# Antibody Fv mutants against large ribosomal subunit protein bL12

Target sequence: MAKLSQDDLLAQFEEMTLIELSEFVKAFEEKFDVTAAAAVAVAGPAAGGAPAEAEAEQDEFDVILTGAGEKKIQVIKVVRELTSLGLKEAKDLVDGTPKPVLEKVAKEAAEKAAESLKAAGASVEVK

Starting heavy (HC) and light (LC) chains, each numbered sequentially: VH: QITLKESGPTLVKPTQTLTLTCTFSGFSLADDIGRKSWIRQPPGKALEWLASIYFGDQKIYNPSLKSRLTVTKDTSKNQVVLTMTNMDPVDTATYYCARQKDGSAEYWGQGTLVTVSS VL: DIQMTQSPSSLSTSVGDRVTITCRASQDVDDALAWYQQKPGKAPKLLIYDADSLQSGVASRFSGSGSGTDFTFTISSLQPEDVATYFCQQSRNGIWTFGQGTKLEIK

All structures and binding effects here are computed, not measured.

## HC D31Q + F55E

Does D31Q + F55E weaken binding? Yes, predicted binding is far weaker, so the starting design remains the baseline. HC Asp31 forms a salt bridge with target Lys112, while HC Phe55 rests against target Leu82, Ala109, Lys112 and Ala113. The mutant cannot be placed reliably, so a penalty for charging this largely nonpolar patch is only an inference.

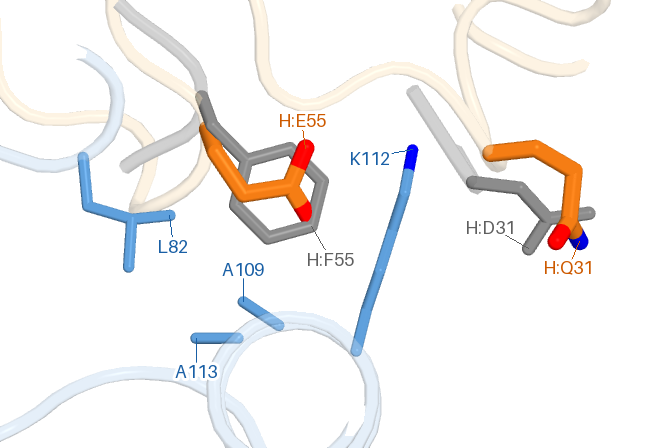
HC F55E and D31Q (old side chains gray, new orange) with target Leu82, Ala109, Lys112 and Ala113 (blue). Each close-up shows one of several predicted models, with close polar atoms joined by dashes; the description keeps to bonds found in a majority of the models.

## HC G34I + G56A

Is binding preserved with G34I + G56A? It is predicted to improve, and both mutations enter the baseline. Where the glycines offered little contact, HC Ile34 in CDR-H1 packs against target Glu81 and HC Ala56 in CDR-H2 against target Leu102. HC Ile60 and Asp102 also gain packing. Either mutation may help by filling empty space.

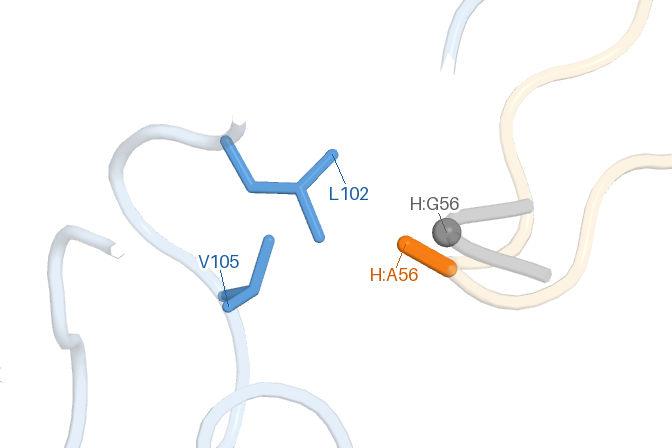
HC G56A with target Leu102 and Val105.

## HC F55I + LC R92V + N93K

What effect does F55I + R92V + N93K have? Predicted binding is about the same, and the baseline stays. HC Ile55 keeps target Lys112 but loses Ala109. In CDR-L3, LC Val92 gives up arginine's salt bridge to target Glu89, while LC Lys93 adds a backbone hydrogen bond to target Ser84. Gains and losses may cancel.

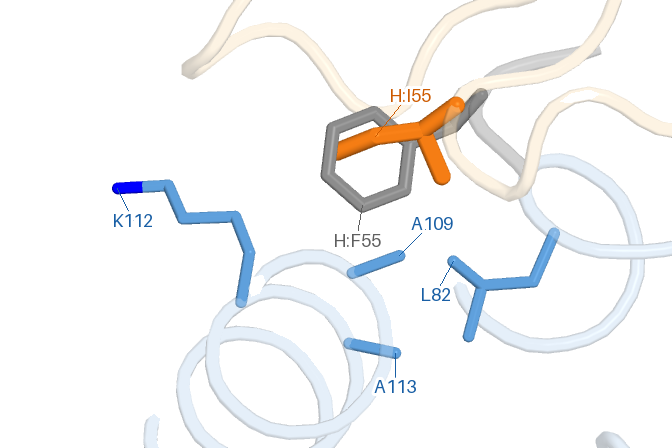
HC F55I with target Leu82, Ala109, Lys112 and Ala113.

## LC R92V

Does R92V alone make a weaker binder? No, a stronger one is predicted, and it becomes the baseline. LC Val92 trades the bridge to target Glu89 for packing against Leu87 and backbone hydrogen bonds to Arg80 and Leu87. A compact nonpolar side chain probably lets the loop settle closer, a benefit the previous mutant's other changes apparently mask.

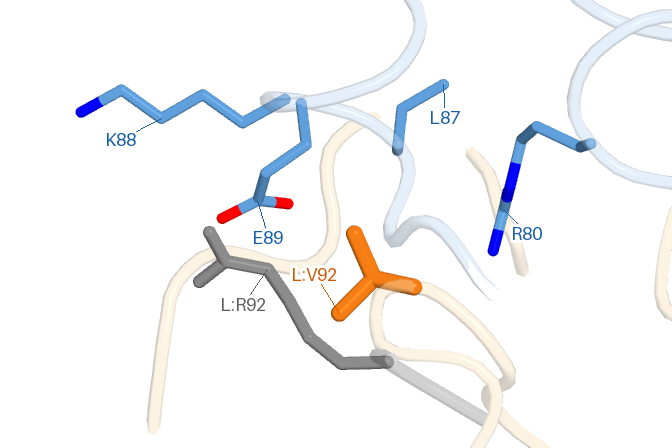
LC R92V with target Arg80, Leu87, Lys88 and Glu89.

## HC R35Q

Does binding hold up with R35Q? No, it is predicted to fall sharply. HC Arg35 bridges to target Glu81 despite lying near the positive Arg80. Glutamine hydrogen-bonds to both residues' backbones but loses the bridge, and LC Val92 loses its hold on target Arg80 and Leu87. That indirect loss may account for much of the damage.

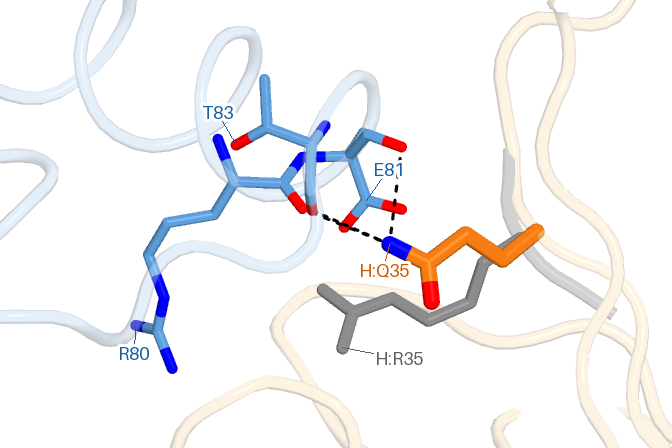
HC R35Q with target Arg80, Glu81 and Thr83.

## HC I34G + LC A32N

How does I34G + A32N affect binding? Unfavourably: modelled binding suffers. LC Asn32 reaches the backbone of target Leu87 with a hydrogen bond that alanine lacked, but HC Gly34 only grazes target Glu81. The binder shifts, and HC Arg35 loses Glu81 too, which plausibly outweighs the new bond.

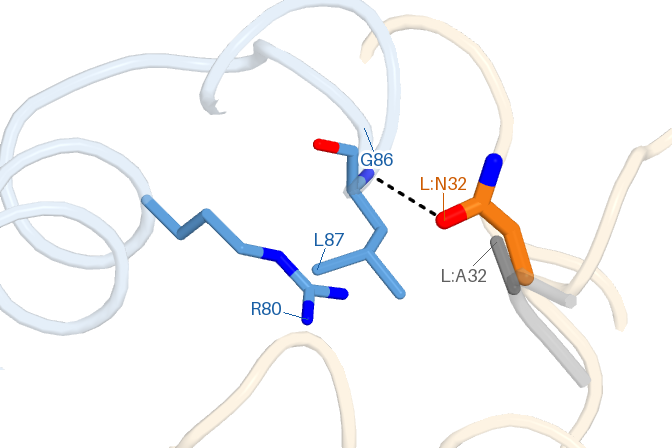
LC A32N with target Arg80, Gly86 and Leu87, the old binder overlaid on the new pose.

## HC R35L + LC D50T

Does R35L + D50T weaken binding? Yes, greatly, according to the prediction. Two salt bridges disappear: HC Arg35 to target Glu81, and LC Asp50, in CDR-L2, to target Lys77. Neither replacement makes much contact, and LC Val92 again lets go. The two mutations' costs cannot be separated.

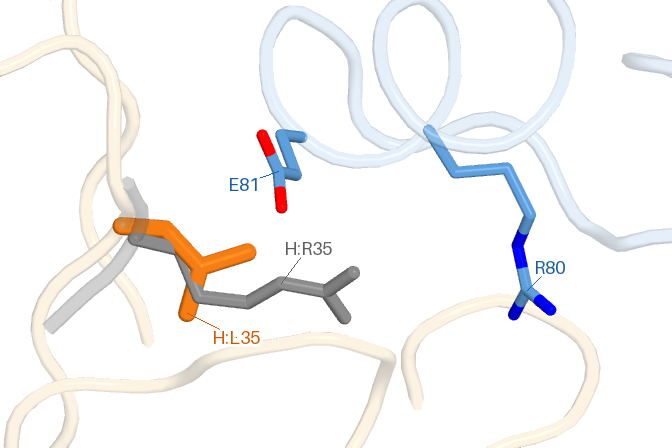
HC R35L with target Arg80 and Glu81.

## HC I34G + D102F + LC A32N

Is binding preserved with I34G + D102F + A32N? No, predicted binding is reduced. In CDR-H3, HC Phe102 replaces aspartate's salt bridge to target Lys77 with packing across Lys77, Arg80 and Glu81. However, HC Gly34 and LC Asn32 only brush the target, and the shifted binder loses the HC Arg35 bridge. A looser hold on target Glu81 may again be responsible.

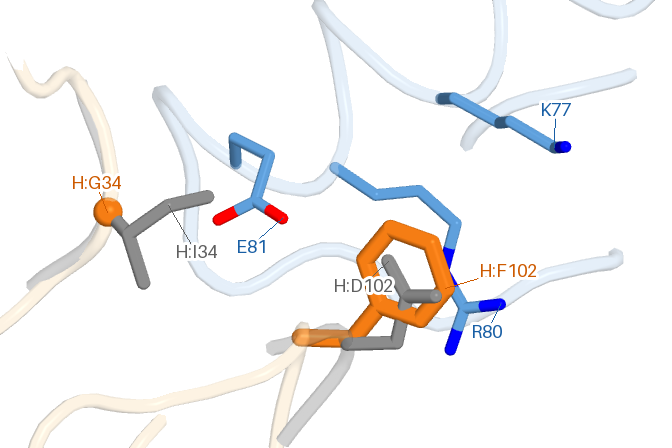
HC D102F and I34G with target Lys77, Arg80 and Glu81, the old binder overlaid on the new pose.

## HC I34K

How would you characterise I34K? Very unfavourable: computed binding drops steeply. HC Lys34 keeps isoleucine's packing against target Glu81 and adds a salt bridge, but HC Arg35 loses its own bridge and backbone hydrogen bond there. The adjacent positive charges probably compete for one carboxylate, so a new salt bridge need not be a net gain.

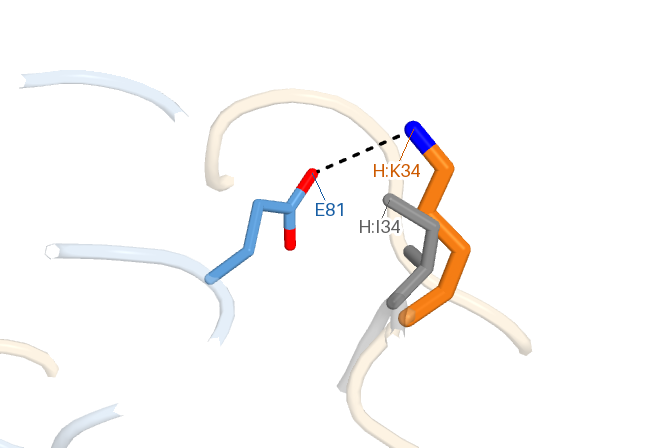
HC I34K with target Glu81.

## LC D50R

Does D50R make a weaker binder? Yes, a far weaker one is predicted. LC Asp50 pairs with target Lys77, whereas the arginine mutant yields no dependable model of the complex. Repulsion from target Lys77 and nearby Arg80 is a reasonable inference.

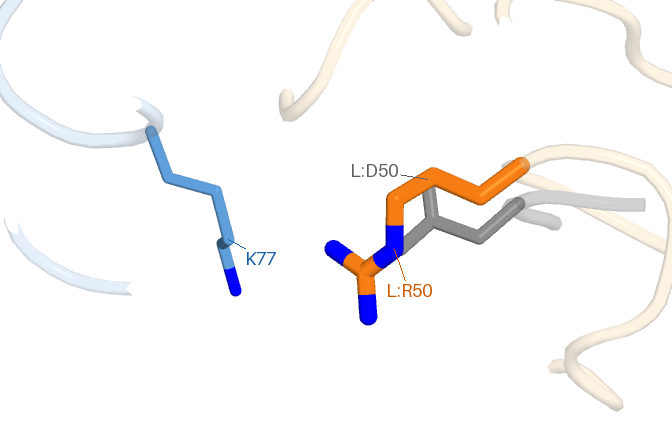
LC D50R with target Lys77.

## HC R35G + D102F + LC A32N

Is binding retained with R35G + D102F + A32N? Retained and greatly improved in the prediction, so all three join the baseline. HC Gly35 gives up the bridge to target Glu81, HC Phe102 lies against target Lys77 and Arg80, and LC Asn32 makes only glancing contact. The binder shifts, and LC Asp50 switches its bridge from target Lys77 to Arg80.

Removing a bulky positive residue near target Arg80 may permit this fit. Unlike the Gln35 and Leu35 mutants, this one keeps the LC Val92 contacts, and unlike the earlier Phe102 mutant, it keeps HC Ile34. The credit belongs to the combination.

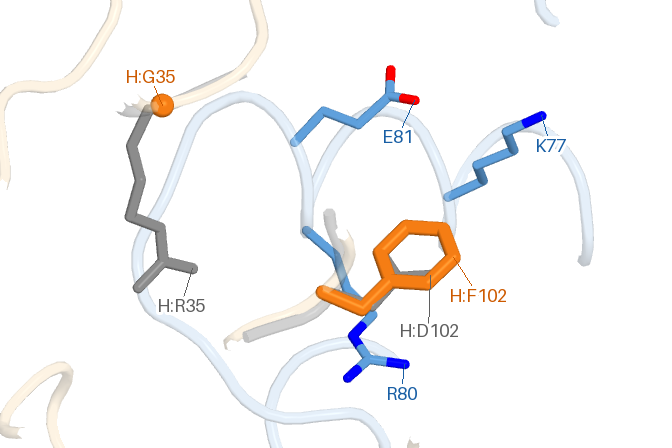
HC D102F and R35G with target Lys77, Arg80 and Glu81, the old binder overlaid on the new pose.

## HC I34G + Q58K + F102L

What does I34G + Q58K + F102L do to binding? Little change is predicted, and the baseline stays. HC Gly34 loses packing against target Glu81, but HC Leu102 covers target Lys77, Arg80 and Glu81 and adds backbone hydrogen bonds to the last two, perhaps compensating. HC position 58 remains peripheral.

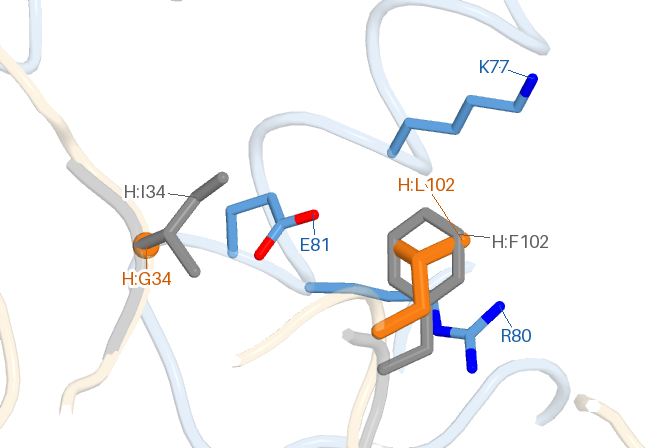
HC F102L and I34G with target Lys77, Arg80 and Glu81.

## HC I33T + Y54W

Does I33T + Y54W weaken binding? Yes, modelled binding is weaker. HC Thr33 keeps target Leu82 and hydrogen-bonds to Glu81, but loses isoleucine's packing against Glu81 and Ser116. HC Trp54 retains tyrosine's contacts with target Thr83 and Ser84 and adds a hydrogen bond, while HC Phe55 loses target Leu82. The polar gains seem not to repay the lost packing.

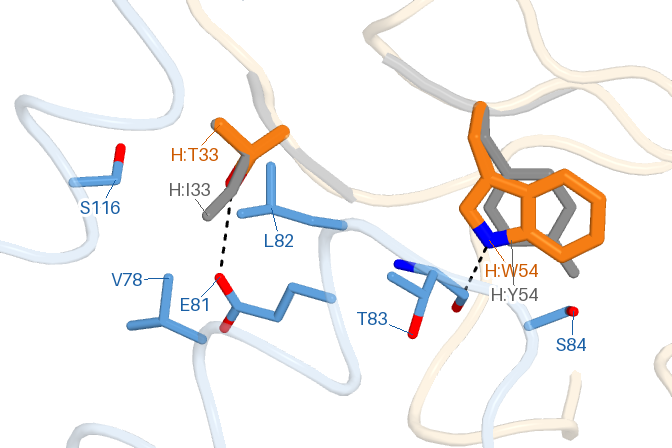
HC Y54W and I33T with target Glu81, Leu82, Thr83, Ser84 and Ser116.

## HC Y54R + I60W + LC G94Q

Is binding preserved with Y54R + I60W + G94Q? No, a large reduction is predicted. HC Arg54 keeps target Thr83 but leaves Ser84 for Leu82. HC Trp60 finds no lasting contact, and LC Gln94 merely skims the same target loop. Losing the aromatic ring or adding bulk may hurt, though the contacts do not explain so large a drop.

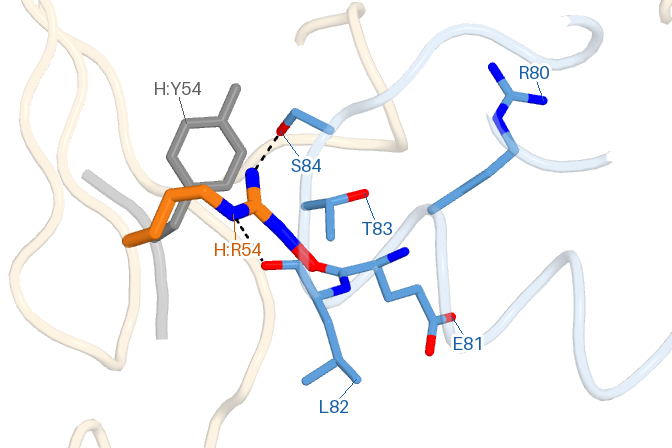
HC Y54R with target Arg80 through Ser84.

## HC Q58F

How would you characterise Q58F? Neutral: predicted binding is essentially unaltered, and the baseline stays. HC Gln58 only grazes target Leu82, Leu102 and Val105, and phenylalanine only grazes Ser84. A larger hydrophobic group probably gains nothing without a surface to rest on.

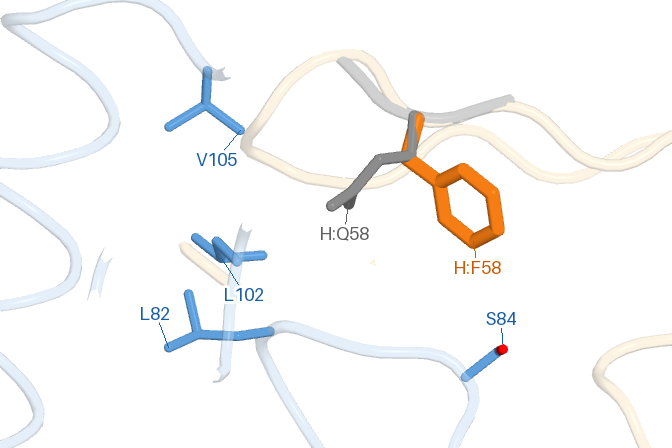
HC Q58F with target Leu82, Ser84, Leu102 and Val105.

## HC I34H + Y54T

Does I34H + Y54T make a weaker binder? Yes, weaker binding is expected. HC His34 keeps the packing against target Glu81 and adds a hydrogen bond, but HC Thr54 loses tyrosine's packing against target Thr83 and Ser84. The missing ring is a plausible cause, although neither mutation is tested alone.

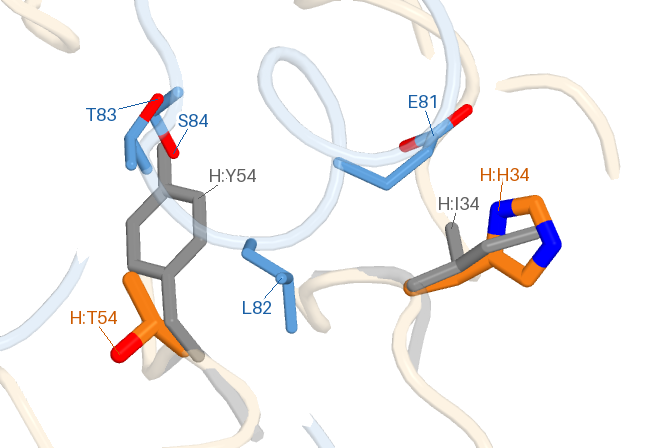
HC Y54T and I34H with target Glu81 through Ser84.

## HC D31N + LC D30N

Is binding preserved with D31N + D30N? Yes, essentially, in the prediction, and the baseline stays. HC Asn31 replaces the salt bridge to target Lys112 with a hydrogen bond, while LC position 30 remains in marginal contact with target Lys88. Neither negative charge appears essential.

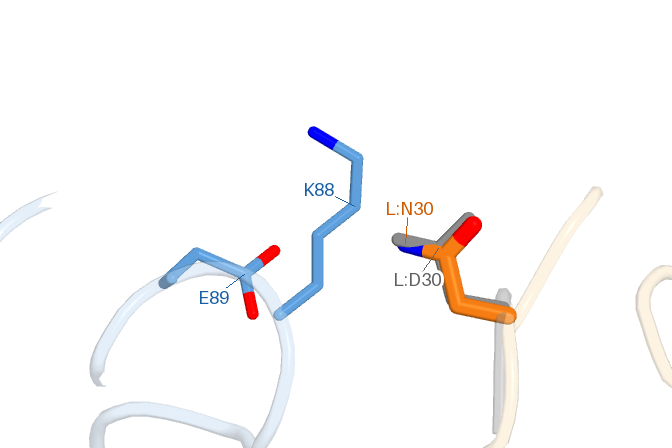
LC D30N with target Lys88 and Glu89.

## What the target wants from a binder

The best design carries HC G34I + R35G + G56A + D102F and LC A32N + R92V, and is predicted to bind far better than the start.

Its sequence is: VH: QITLKESGPTLVKPTQTLTLTCTFSGFSLADDIIGKSWIRQPPGKALEWLASIYFADQKIYNPSLKSRLTVTKDTSKNQVVLTMTNMDPVDTATYYCARQKFGSAEYWGQGTLVTVSS VL: DIQMTQSPSSLSTSVGDRVTITCRASQDVDDNLAWYQQKPGKAPKLLIYDADSLQSGVASRFSGSGSGTDFTFTISSLQPEDVATYFCQQSVNGIWTFGQGTKLEIK

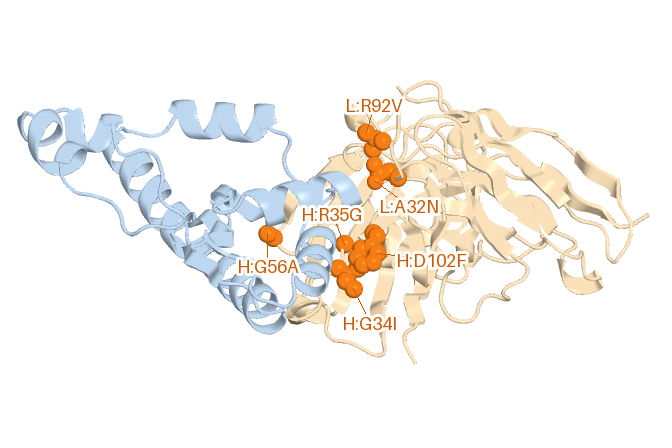
The final complex, with the target pale blue, the binder pale orange and side chains that differ from the start as orange spheres.

The predictions favour nonpolar packing from the heavy chain: Ile33 and Ile34 around target Glu81, and phenylalanine, or perhaps leucine, at HC 102 against target Lys77 and Arg80. In CDR-H2 they favour tyrosine at 54 over target Thr83 and Ser84, a hydrophobic residue at 55 against target Leu82, Ala109 and Lys112, and alanine at 56 beside target Leu102 and Val105.

They also favour a compact valine at LC 92 and an acid at LC 50 facing the target's basic helix. A neutral polar residue seems sufficient at HC 31, and HC 58 is tolerant. Glycine at HC 35 is supported only together with HC Phe102 and LC Asn32.

The predictions argue against positive charge at LC 50, lysine at HC 34 next to Arg35, and changes that dislodge LC Val92. Less certainly, since these mutations come in combinations, they disfavour an acid at HC 55, threonine at HC 33 and loss of the ring at HC 54.